# Editing an antibody Fv against a Nitrospinota cytoplasmic protein

The target was a cytoplasmic protein from a Nitrospinota bacterium, possibly a single domain of it.

Target sequence: MSENATGSRPPYIPGTPEELDAVIAAPDNHEIVFENERVRVLRVTIQPGELEKEHTHKWESVFTIMSFPKLTYYNEKGEACAISEDRREGVPFWLGREGLHAVENHGDKPLEAIRVEIKD

Starting design: VH: EVQLVESGGGLVQPGGSLRLSCAASGFSINSRAIHWVRQAPGKGLEWVASIQIKVDFSSYADSVKGRFTISADTSKNTAYLQMNSLRAEDTAVYYCARKGPKNTPSKNYFAYWGQGTLVTVSS VL: DIQMTQSPSSLSASVGDRVTITCRASQSIYNYLAWYQQKPGKAPKLLIYSANKLQSGVPSRFSGSRSGTDFTLTISSLQPEDFATYYCQQDWGRRPTFGQGTKVEIK

Here is the predicted structure of the unmutated complex.
């Protein structure tokens, strides 16, 4: 689905409205499972065939995918962006802040992940 | 069974205030956003406000921002719409509504509605 | 905000007729489109969600379709209980918005 991805991953823009934050704009896909003054931990879920609503992530994160289906990452212009081929189930990786984007699950199993957002 | 029951409508003069209630049962209002949608007589539907208690976020239509305040009391499982500085154009039936269950395909759409409560703003 | 342009604003039809109502979104909303039925004095009732999926308990004579930003509600054979006002609604944007409605009346 993203074999000819040509889009650029969107940078997070300072001043982005709070209503675009992942937990507000895409609440069915981003559940807060723990939060303190240092971190906000999200359970991320996208069902088979689901396109999540557009949202942003204002903090850098450690992301761990437990169930990894075929995905398409859309930038703010609706263009498909490349997803790193180094990502593997159970292997944490670092994600920078993200501008407006949406992810679609093209697979036959849910995306399930834990995202540990690091508050500055 | 999910139910939403509005109350608090009535006749009020321009510039007056009313508080509407949306009593919920069959779910916790802490777990799903509550929305207010209104319909002026003979007119279409207009989204008015919503509250997501879990993330402490409320949103308003531009036509009511600064005049209306949505709130909730989780101990009573009830959402409120405080309407101040009422105008004739606020005359409408006010519905509270909720989206479908999170674990269903209808989770993004208003599957549950109350019966509505009439607000009339007239001298 | 995303504007939903619904047409026609009203129509007259007979029992058994095929009825088609359309909505156009002012930008892409993907499949984030619902159709509601409303009878006088009653709350709206969800008929179609995700552009083309029937809500539980809704008769199969109702169907929805999408072509780009154009969405269609079809009633294949109009029944007496289908005389009502129909609204489309998008939920892709920051705030839900509705079409202005289509009143379906007895001819």
């Amino acid at each position: 689905m993203s074999e000819n991805a040509t889009g650029s991953r969107p940078p997070y823009i300072p001043g982005t409205p709070e209503e675009l934050d992942a937990v507000i704009a895409a609440p069915d896909n981003h559940e807060i499972v723990f939060e303190n003054e240092r971190v906000r931990v999200l359970r991320v879920t996208i069902q088979p065939g689901e396109l999540e609503k557009e949202h942003t992530h204002k903090w850098e994160s450690v992301f761990t995918i437990m169930s990894f289906p075929k995905l398409t990452y859309y930038n703010e212009k609706g263009e498909a962006c490349a997803i790193s081929e180094d990502r593997r189930e159970g292997v944490p990786f670092w994600l920078g802040r993200e501008g407006l984007h949406a992810v679609e699950n093209h697979g036959d199993k849910p995306l399930e992940a834990i995202r540990v957002e690091i508050k500055d | 069974e999910v139910q939403l029951v509005e109350s608090g409508g009535g006749l009020v003069q321009p510039g007056g205030s009313l508080r509407l209630s949306c009593a919920a049962s069959g779910f916790s209002i802490n777990s799903r956003a509550i929305h207010w949608v209104r319909q002026a007589p003979g007119k279409g539907l207009e989204w008015v406000a919503s509250i997501q208690i879990k993330v402490d976020f409320s949103s308003y239509a531009d036509s009511v921002k600064g005049r209306f305040t949505i709130s909730a009391d989780t101990s009573k499982n009830t959402a409120y719409l405080q309407m101040n500085s009422l105008r004739a154009e606020d005359t409408a039936v006010y519905y509270c509504a909720r989206k479908g269950p999170k674990n269903t395909p209808s989770k993004n759409y208003f599957a549950y509605w109350g019966q509505g409560t009439l607000v009339t703003v007239s001298s | 905000d995303i504007q939903m342009t619904q047409s026609p604003s009203s129509l007259s039809a007979s029992v058994g007729d095929r009825v088609t109502i359309t909505c156009r979104a002012s930008q892409s909303i993907y499949n984030y489109l619902a159709w509601y039925q409303q009878k006088p004095g009653k709350a709206p009732k969800l008929l179609i969600y995700s552009a083309n999926k029937l809500q539980s308990g809704v008769p199969s004579r109702f169907s929805g379709s999408r072509s780009g930003t154009d969405f269609t509600l079809t009633i294949s054979s109009l029944q007496p209980e289908d005389f009502a006002t129909y609204y489309c609604q998008q939920d892709w944007g920051r705030r839900p918005t509705f079409g202005q409605g289509t009143k379906v009346e007895i001819k």

Binder residues carry H: (heavy chain) or L: (light chain) and are numbered sequentially along each chain; target residues have no prefix. Nothing here was measured: every structure and binding outcome is a computed prediction.

The starting Fv spanned two patches. On the target's helical patch, CDR-H2 met Glu18, Glu19, Val23 and Ile24, while L:Arg94 paired with Glu19 and H:Arg32 with Asp28. On the loop from Glu50 to Glu54, H:Lys107 paired with Glu50 and L:Asp91 with Lys53, and L:Tyr30, L:Tyr32 and L:Trp92 gathered around Leu51.

## Variant 1

L:Asp91→Tyr replaced a CDR-L3 residue that held Lys53 through a salt bridge and a backbone hydrogen bond. The edit was predicted to hurt binding badly and was dropped. No reliable pose emerged, leaving it unclear whether the lost charge, the bulky ring or its hydroxyl was responsible.

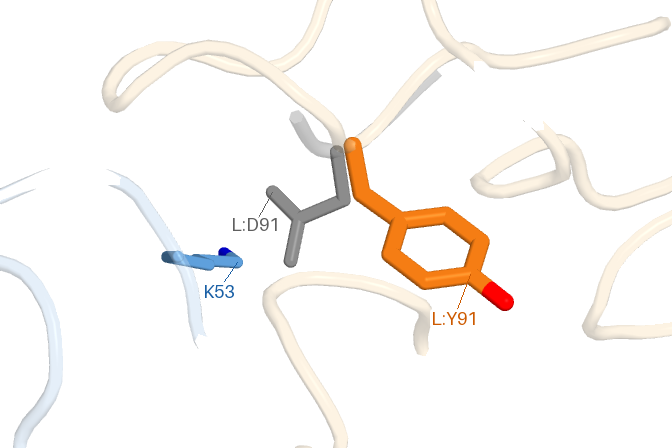
L:Asp91→Tyr laid onto the earlier pose near Lys53, with the old side chain gray, the new one orange and the target blue. Here and below, any dashes link polar atoms that lie close in one sampled model; the description keeps to bonds found in a majority of the models.

## Variant 2

L:Tyr32→Phe removed the hydroxyl from a CDR-L1 residue that hydrogen-bonded to the Leu51 backbone and lay against Lys53. Following this edit, the modelled complex was more stable, and the variant became the running best. The ring now rested on both Leu51 and Lys53, suggesting that nonpolar contact was worth more here than the hydrogen bond.

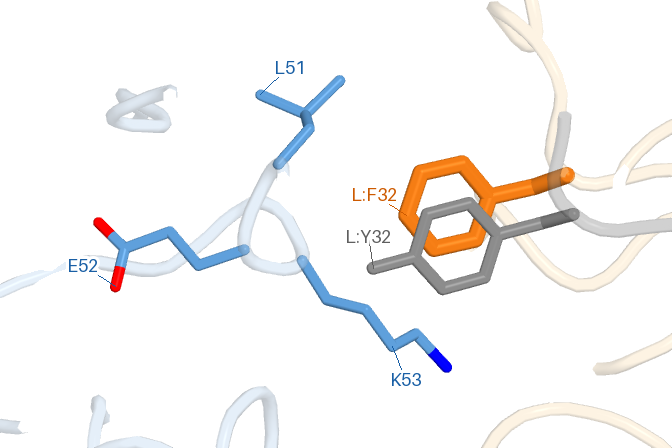
L:Tyr32→Phe beside Leu51, Glu52 and Lys53.

## Variant 3

H:Gln52→Trp, H:Phe57→Met and H:Lys102→Gly came together. In CDR-H2, the glutamine had touched Ile24 and hydrogen-bonded to its backbone, and the phenylalanine had covered Glu18, Glu19 and Ile24. The CDR-H3 lysine had leaned on Asp28.

The binder bearing these edits was predicted to stick far worse than the running best and was discarded. It found no dependable pose. Disturbing the helical patch so widely may have been too much, but no single edit could be blamed.

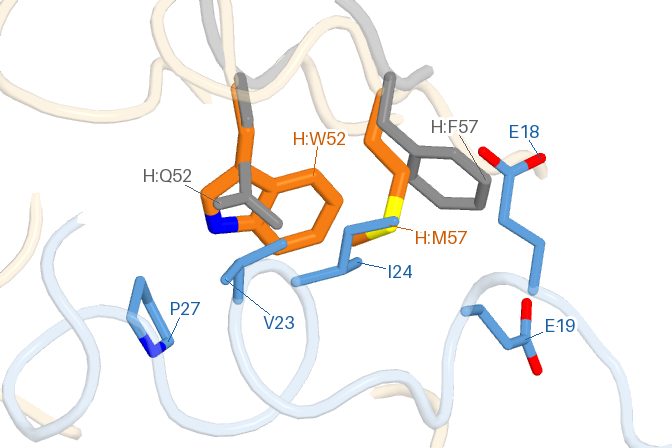
H:Gln52→Trp and H:Phe57→Met laid onto the earlier pose near Glu18, Glu19, Val23, Ile24 and Pro27.

## Variant 4

H:Pro105→Gly altered a CDR-H3 residue with no lasting target contact. It came out as a neutral edit for predicted binding and was not kept. Glycine also stayed clear of the target, and the loop apparently tolerated the added freedom.

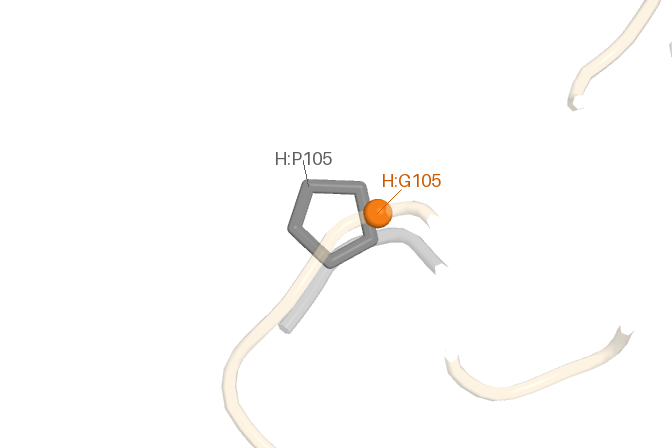
H:Pro105→Gly, with no target residue close enough to draw.

## Variant 5

H:Ile53→Val and H:Asp56→Lys in CDR-H2 were combined with H:Tyr109→Phe in CDR-H3. None of the old residues steadily touched the target. For this variant, binding was expected to be stronger than the running best's, and all three edits were carried forward.

The new residues made no steady contact either, so contacts did not explain the gain. Trading an acid for a base may have suited the acidic helical patch, or the loops may have settled differently; the edits were not separated.

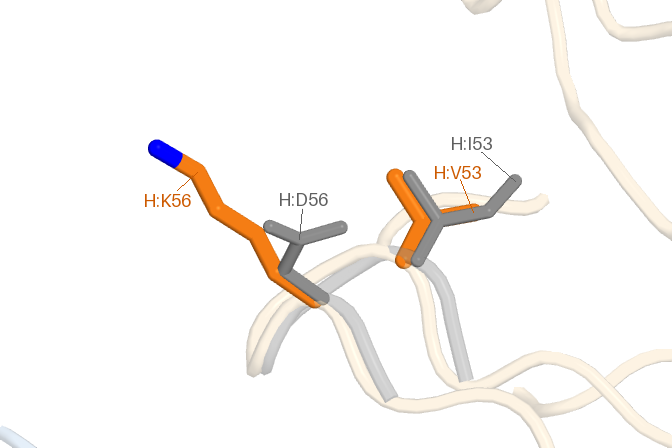
H:Ile53→Val and H:Asp56→Lys, with no target residue close enough to draw.

## Variant 6

H:Ser28→Thr added a methyl group to a CDR-H1 residue that did not engage the target. The edit left predicted binding about as it was, and serine stayed. Threonine likewise made no lasting contact, which probably explained the indifference.

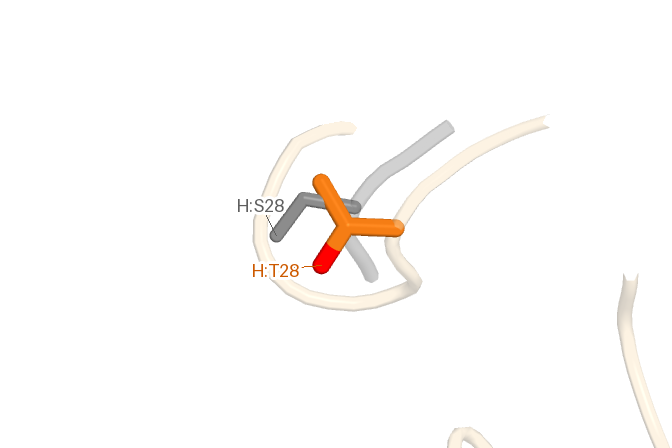
H:Ser28→Thr, with no target residue close enough to draw.

## Variant 7

L:Asp91→Phe returned to the aspartate that gave Lys53 a salt bridge and a backbone hydrogen bond. Computed binding hardly changed, and the edit was not adopted.

Phenylalanine lost the salt bridge but kept the backbone bond, so the charge seemed dispensable and a ring could fit. Tyrosine's earlier result may have reflected its hydroxyl, although it was tested in a different background.

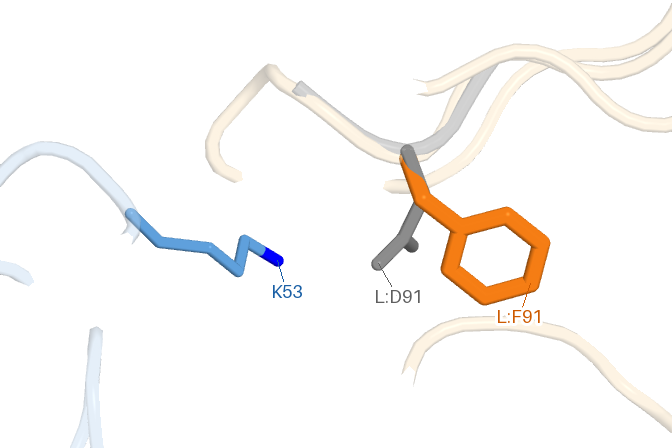
L:Asp91→Phe beside Lys53.

## Variant 8

H:Pro105→Gly was tried again on the updated running best, where the proline still had no steady contact. Following the edit, the predicted complex was about equally stable, and proline was retained. Glycine gained no partner, and nearby H:Lys102 slipped off Asp28, hinting that this contact contributed little.

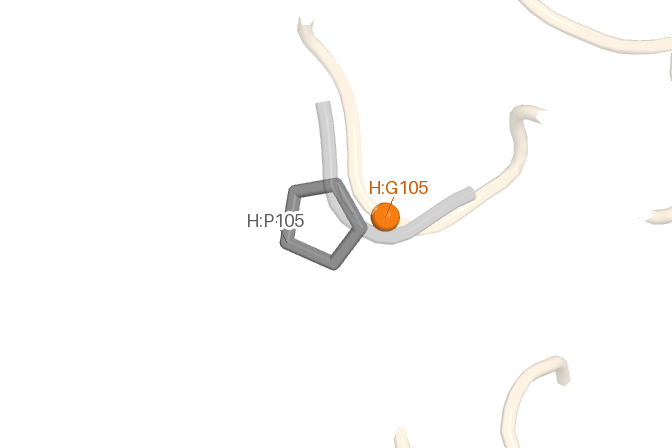
The repeated H:Pro105→Gly edit, with no target residue close enough to draw.

## Variant 9

L:Phe32→Ile replaced the ring resting on Leu51 and Lys53 with a branched side chain. The binder bearing it was predicted to stick worse than the running best, so phenylalanine stayed. Isoleucine held neither contact. Being nonpolar was apparently not enough without the ring's reach and flat face.

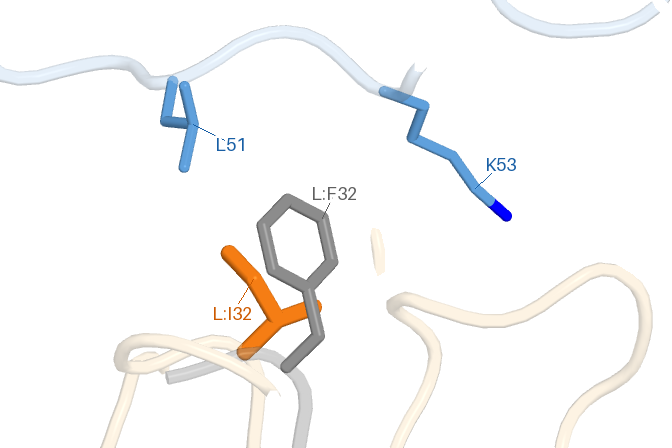
L:Phe32→Ile beside Leu51 and Lys53.

## Variant 10

H:Lys99→Arg, H:Lys107→Arg and L:Trp92→Arg were made together. In CDR-H3, H:Lys99 had sat near the like-charged Lys53, while H:Lys107 had touched Asp28 and paired with Glu50. The CDR-L3 tryptophan had lain against Leu51 and Glu54.

The set was a downgrade to predicted binding and was dropped. Both heavy-chain arginines kept their predecessors' contacts, and H:Asn108 came to touch Lys53. L:Arg92 formed a salt bridge with Glu54 but lost Leu51. Giving up that nonpolar contact was a plausible cost, though it was not isolated.

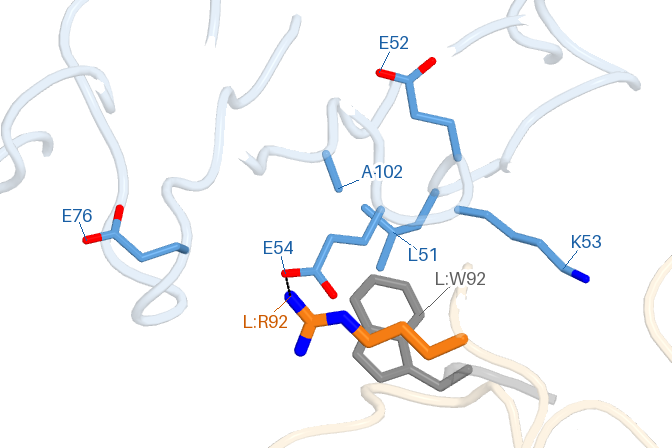
L:Trp92→Arg among Leu51, Glu52, Lys53, Glu54, Glu76 and Ala102.

## Variant 11

H:Phe57→Asp exchanged the ring covering Glu18, Glu19 and Ile24 for a short acid. For this variant, binding was expected to be far weaker than the running best's, and it was rejected. The model could not place it convincingly. Aspartate probably left Ile24 uncovered while bringing negative charge toward the glutamates.

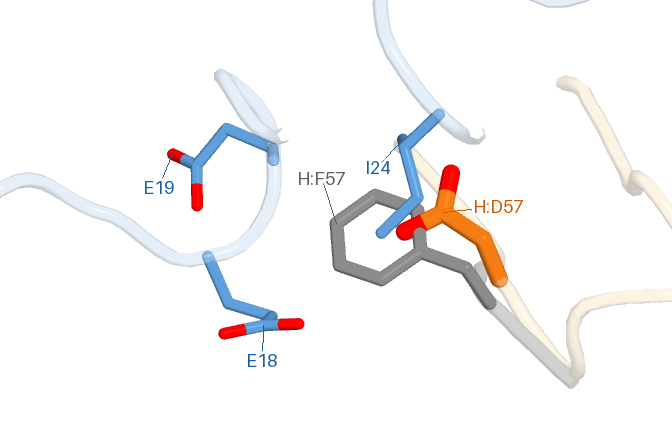
H:Phe57→Asp near Glu18, Glu19 and Ile24.

## Variant 12

H:Gly100→Pro changed a flexible CDR-H3 residue that had no steady target contact. The edit strengthened predicted binding and joined the running best.

Proline itself stayed off the target, but other contacts shifted. H:Lys107 went from resting on Asp28 to forming a salt bridge with it, L:Trp92 reached Ala102, and H:Val55 left Val23. Proline's constrained backbone may have held the loop in a more favorable shape.

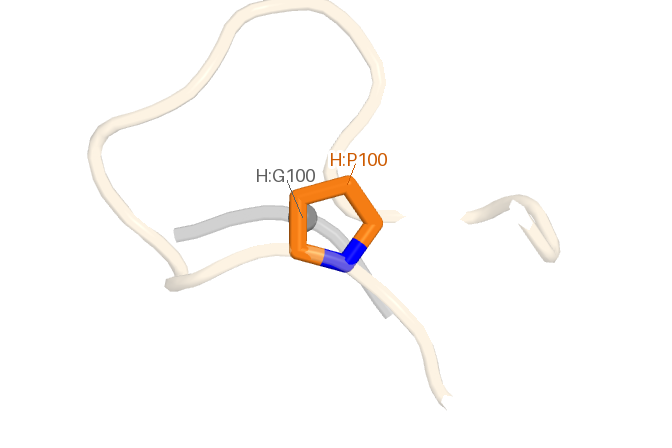
H:Gly100→Pro, with no target residue close enough to draw.

## Variant 13

H:Phe57→Leu, H:Lys107→Arg and L:Asp91→Ser altered the ring over Glu18, Glu19 and Ile24, the lysine bridging Asp28 and Glu50, and the aspartate holding Lys53. Together they were predicted to hurt binding severely and were discarded.

No trustworthy pose remained. Arginine had previously preserved the contacts at H:107, and the charge at L:91 had seemed dispensable. Loss of the H:57 ring was therefore a leading suspect, though unproven.

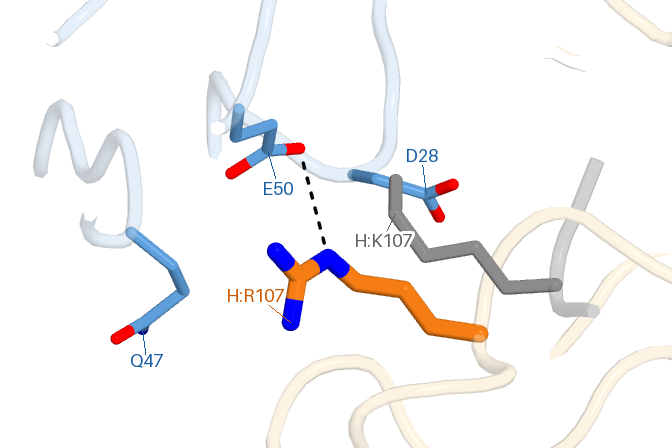
H:Lys107→Arg near Asp28, Gln47 and Glu50.

## Variant 14

H:Gln52→Glu turned the amide that hydrogen-bonded to the Ile24 backbone into an acid of similar size. Following this edit, the modelled complex was far less stable, so glutamine stayed. Glutamate still touched Ile24 but lost the bond. The likely reason was that a carboxylate cannot donate a hydrogen bond to a backbone carbonyl, and its charge may also have clashed with this acidic surface.

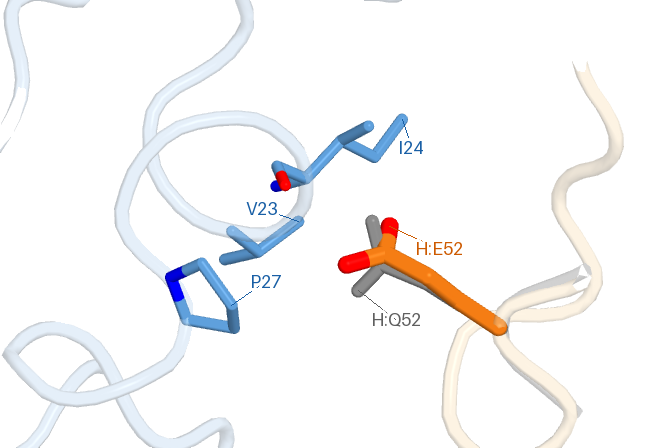
H:Gln52→Glu beside Val23, Ile24 and Pro27.

## Variant 15

H:Phe57→Lys, H:Asn108→Gln and L:Arg95→His were combined. The phenylalanine had covered Glu18, Glu19 and Ile24, the CDR-H3 asparagine had grazed Asp28 and Lys53, and the CDR-L3 arginine had by now paired with Glu19. The binder bearing these edits was predicted to stick far worse than the running best and was set aside.

H:Lys57 kept Ile24 and formed a salt bridge with Glu19 but lost Glu18, while H:Gln108 hydrogen-bonded to Asp28. L:His95 held no steady contact. Elsewhere, the H:Lys107 salt bridge to Asp28 became a simple touch, L:Trp92 left Ala102 and L:Arg94 left Leu20. The new polar bonds apparently could not offset these combined losses.

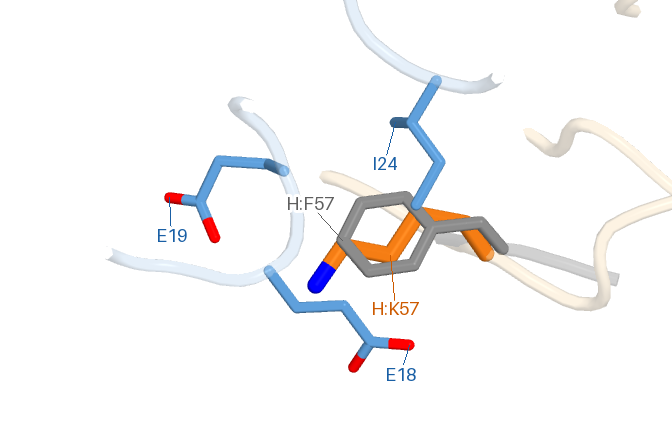
H:Phe57→Lys beside Glu18, Glu19 and Ile24.

## Variant 16

H:Gln52→Val, H:Phe57→His and H:Ser59→Lys all fell in CDR-H2. The glutamine had bonded to the Ile24 backbone, the phenylalanine had covered Glu18, Glu19 and Ile24, and the serine had hydrogen-bonded to Glu19. The set was a large downgrade to predicted binding and was not kept.

H:Val52 lost hold of the target, H:His57 retained Glu19 and Ile24 but not Glu18, and H:Lys59 only brushed Glu19. H:Val55 regained Val23, while L:Trp92 lost Ala102. The missing hydrogen bonds and the smaller, more polar ring could each have contributed.

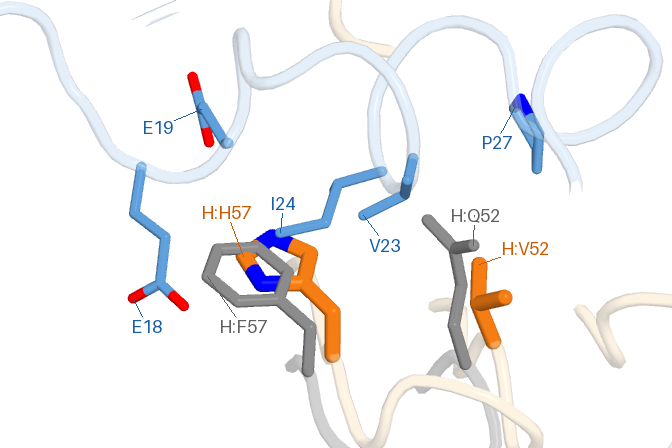
H:Phe57→His and H:Gln52→Val near Glu18, Glu19, Val23, Ile24 and Pro27.

## Variant 17

H:Lys54→Arg swapped one base for another at a CDR-H2 position with no lasting target contact. For this variant, binding was expected to be on par with the running best's, and lysine stayed. Arginine preserved the charge and found no steady partner, consistent with a peripheral position.

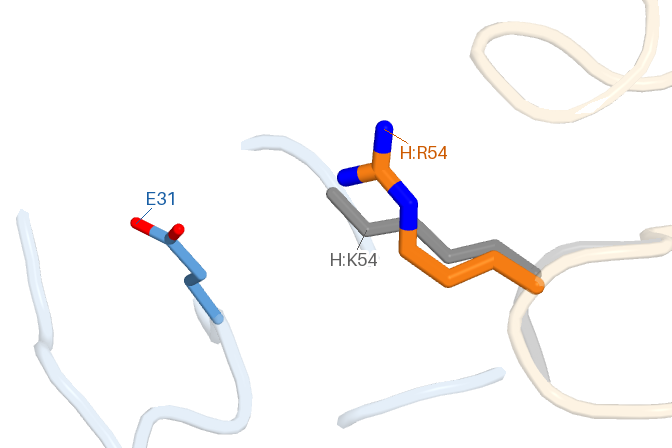
H:Lys54→Arg near Glu31.

## The final design and what the target favors

Variant 12 was the best overall, with a confidently modelled interface and far better predicted binding than the start. It carried L:Tyr32→Phe, H:Ile53→Val, H:Asp56→Lys, H:Gly100→Pro and H:Tyr109→Phe.

Final design: VH: EVQLVESGGGLVQPGGSLRLSCAASGFSINSRAIHWVRQAPGKGLEWVASIQVKVKFSSYADSVKGRFTISADTSKNTAYLQMNSLRAEDTAVYYCARKPPKNTPSKNFFAYWGQGTLVTVSS VL: DIQMTQSPSSLSASVGDRVTITCRASQSIYNFLAWYQQKPGKAPKLLIYSANKLQSGVPSRFSGSRSGTDFTLTISSLQPEDFATYYCQQDWGRRPTFGQGTKVEIK

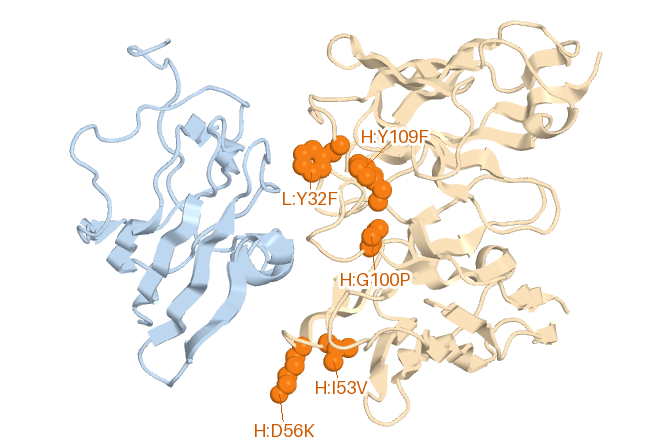
The final complex, with the target pale blue, the binder pale orange and side chains that differ from the start as orange spheres.

On the helical patch, the predictions favored a neutral hydrogen-bond donor, H:Gln52, for the Ile24 backbone and a nonpolar ring, H:Phe57, over Glu18, Glu19 and Ile24. Every variant that altered either fared far worse, although only the acidic replacements were tested alone.

On the target's loop, they favored aromatic cover for Leu51, with phenylalanine at L:32 and, less certainly, tryptophan at L:92. L:91 kept its backbone bond to Lys53 with either aspartate or phenylalanine. Within CDR-H3, proline was preferred to glycine at H:100, perhaps for loop shape.

Around these contacts, the favored design met acids with bases: H:Arg32 at Asp28, H:Lys107 at Asp28 and Glu50, and L:Arg94 and L:Arg95 at Glu19, though none was tested alone. The predictions argued against acids at H:52 or H:57, isoleucine at L:32 and tyrosine at L:91, and gave no support to trading an interface ring for a new salt bridge.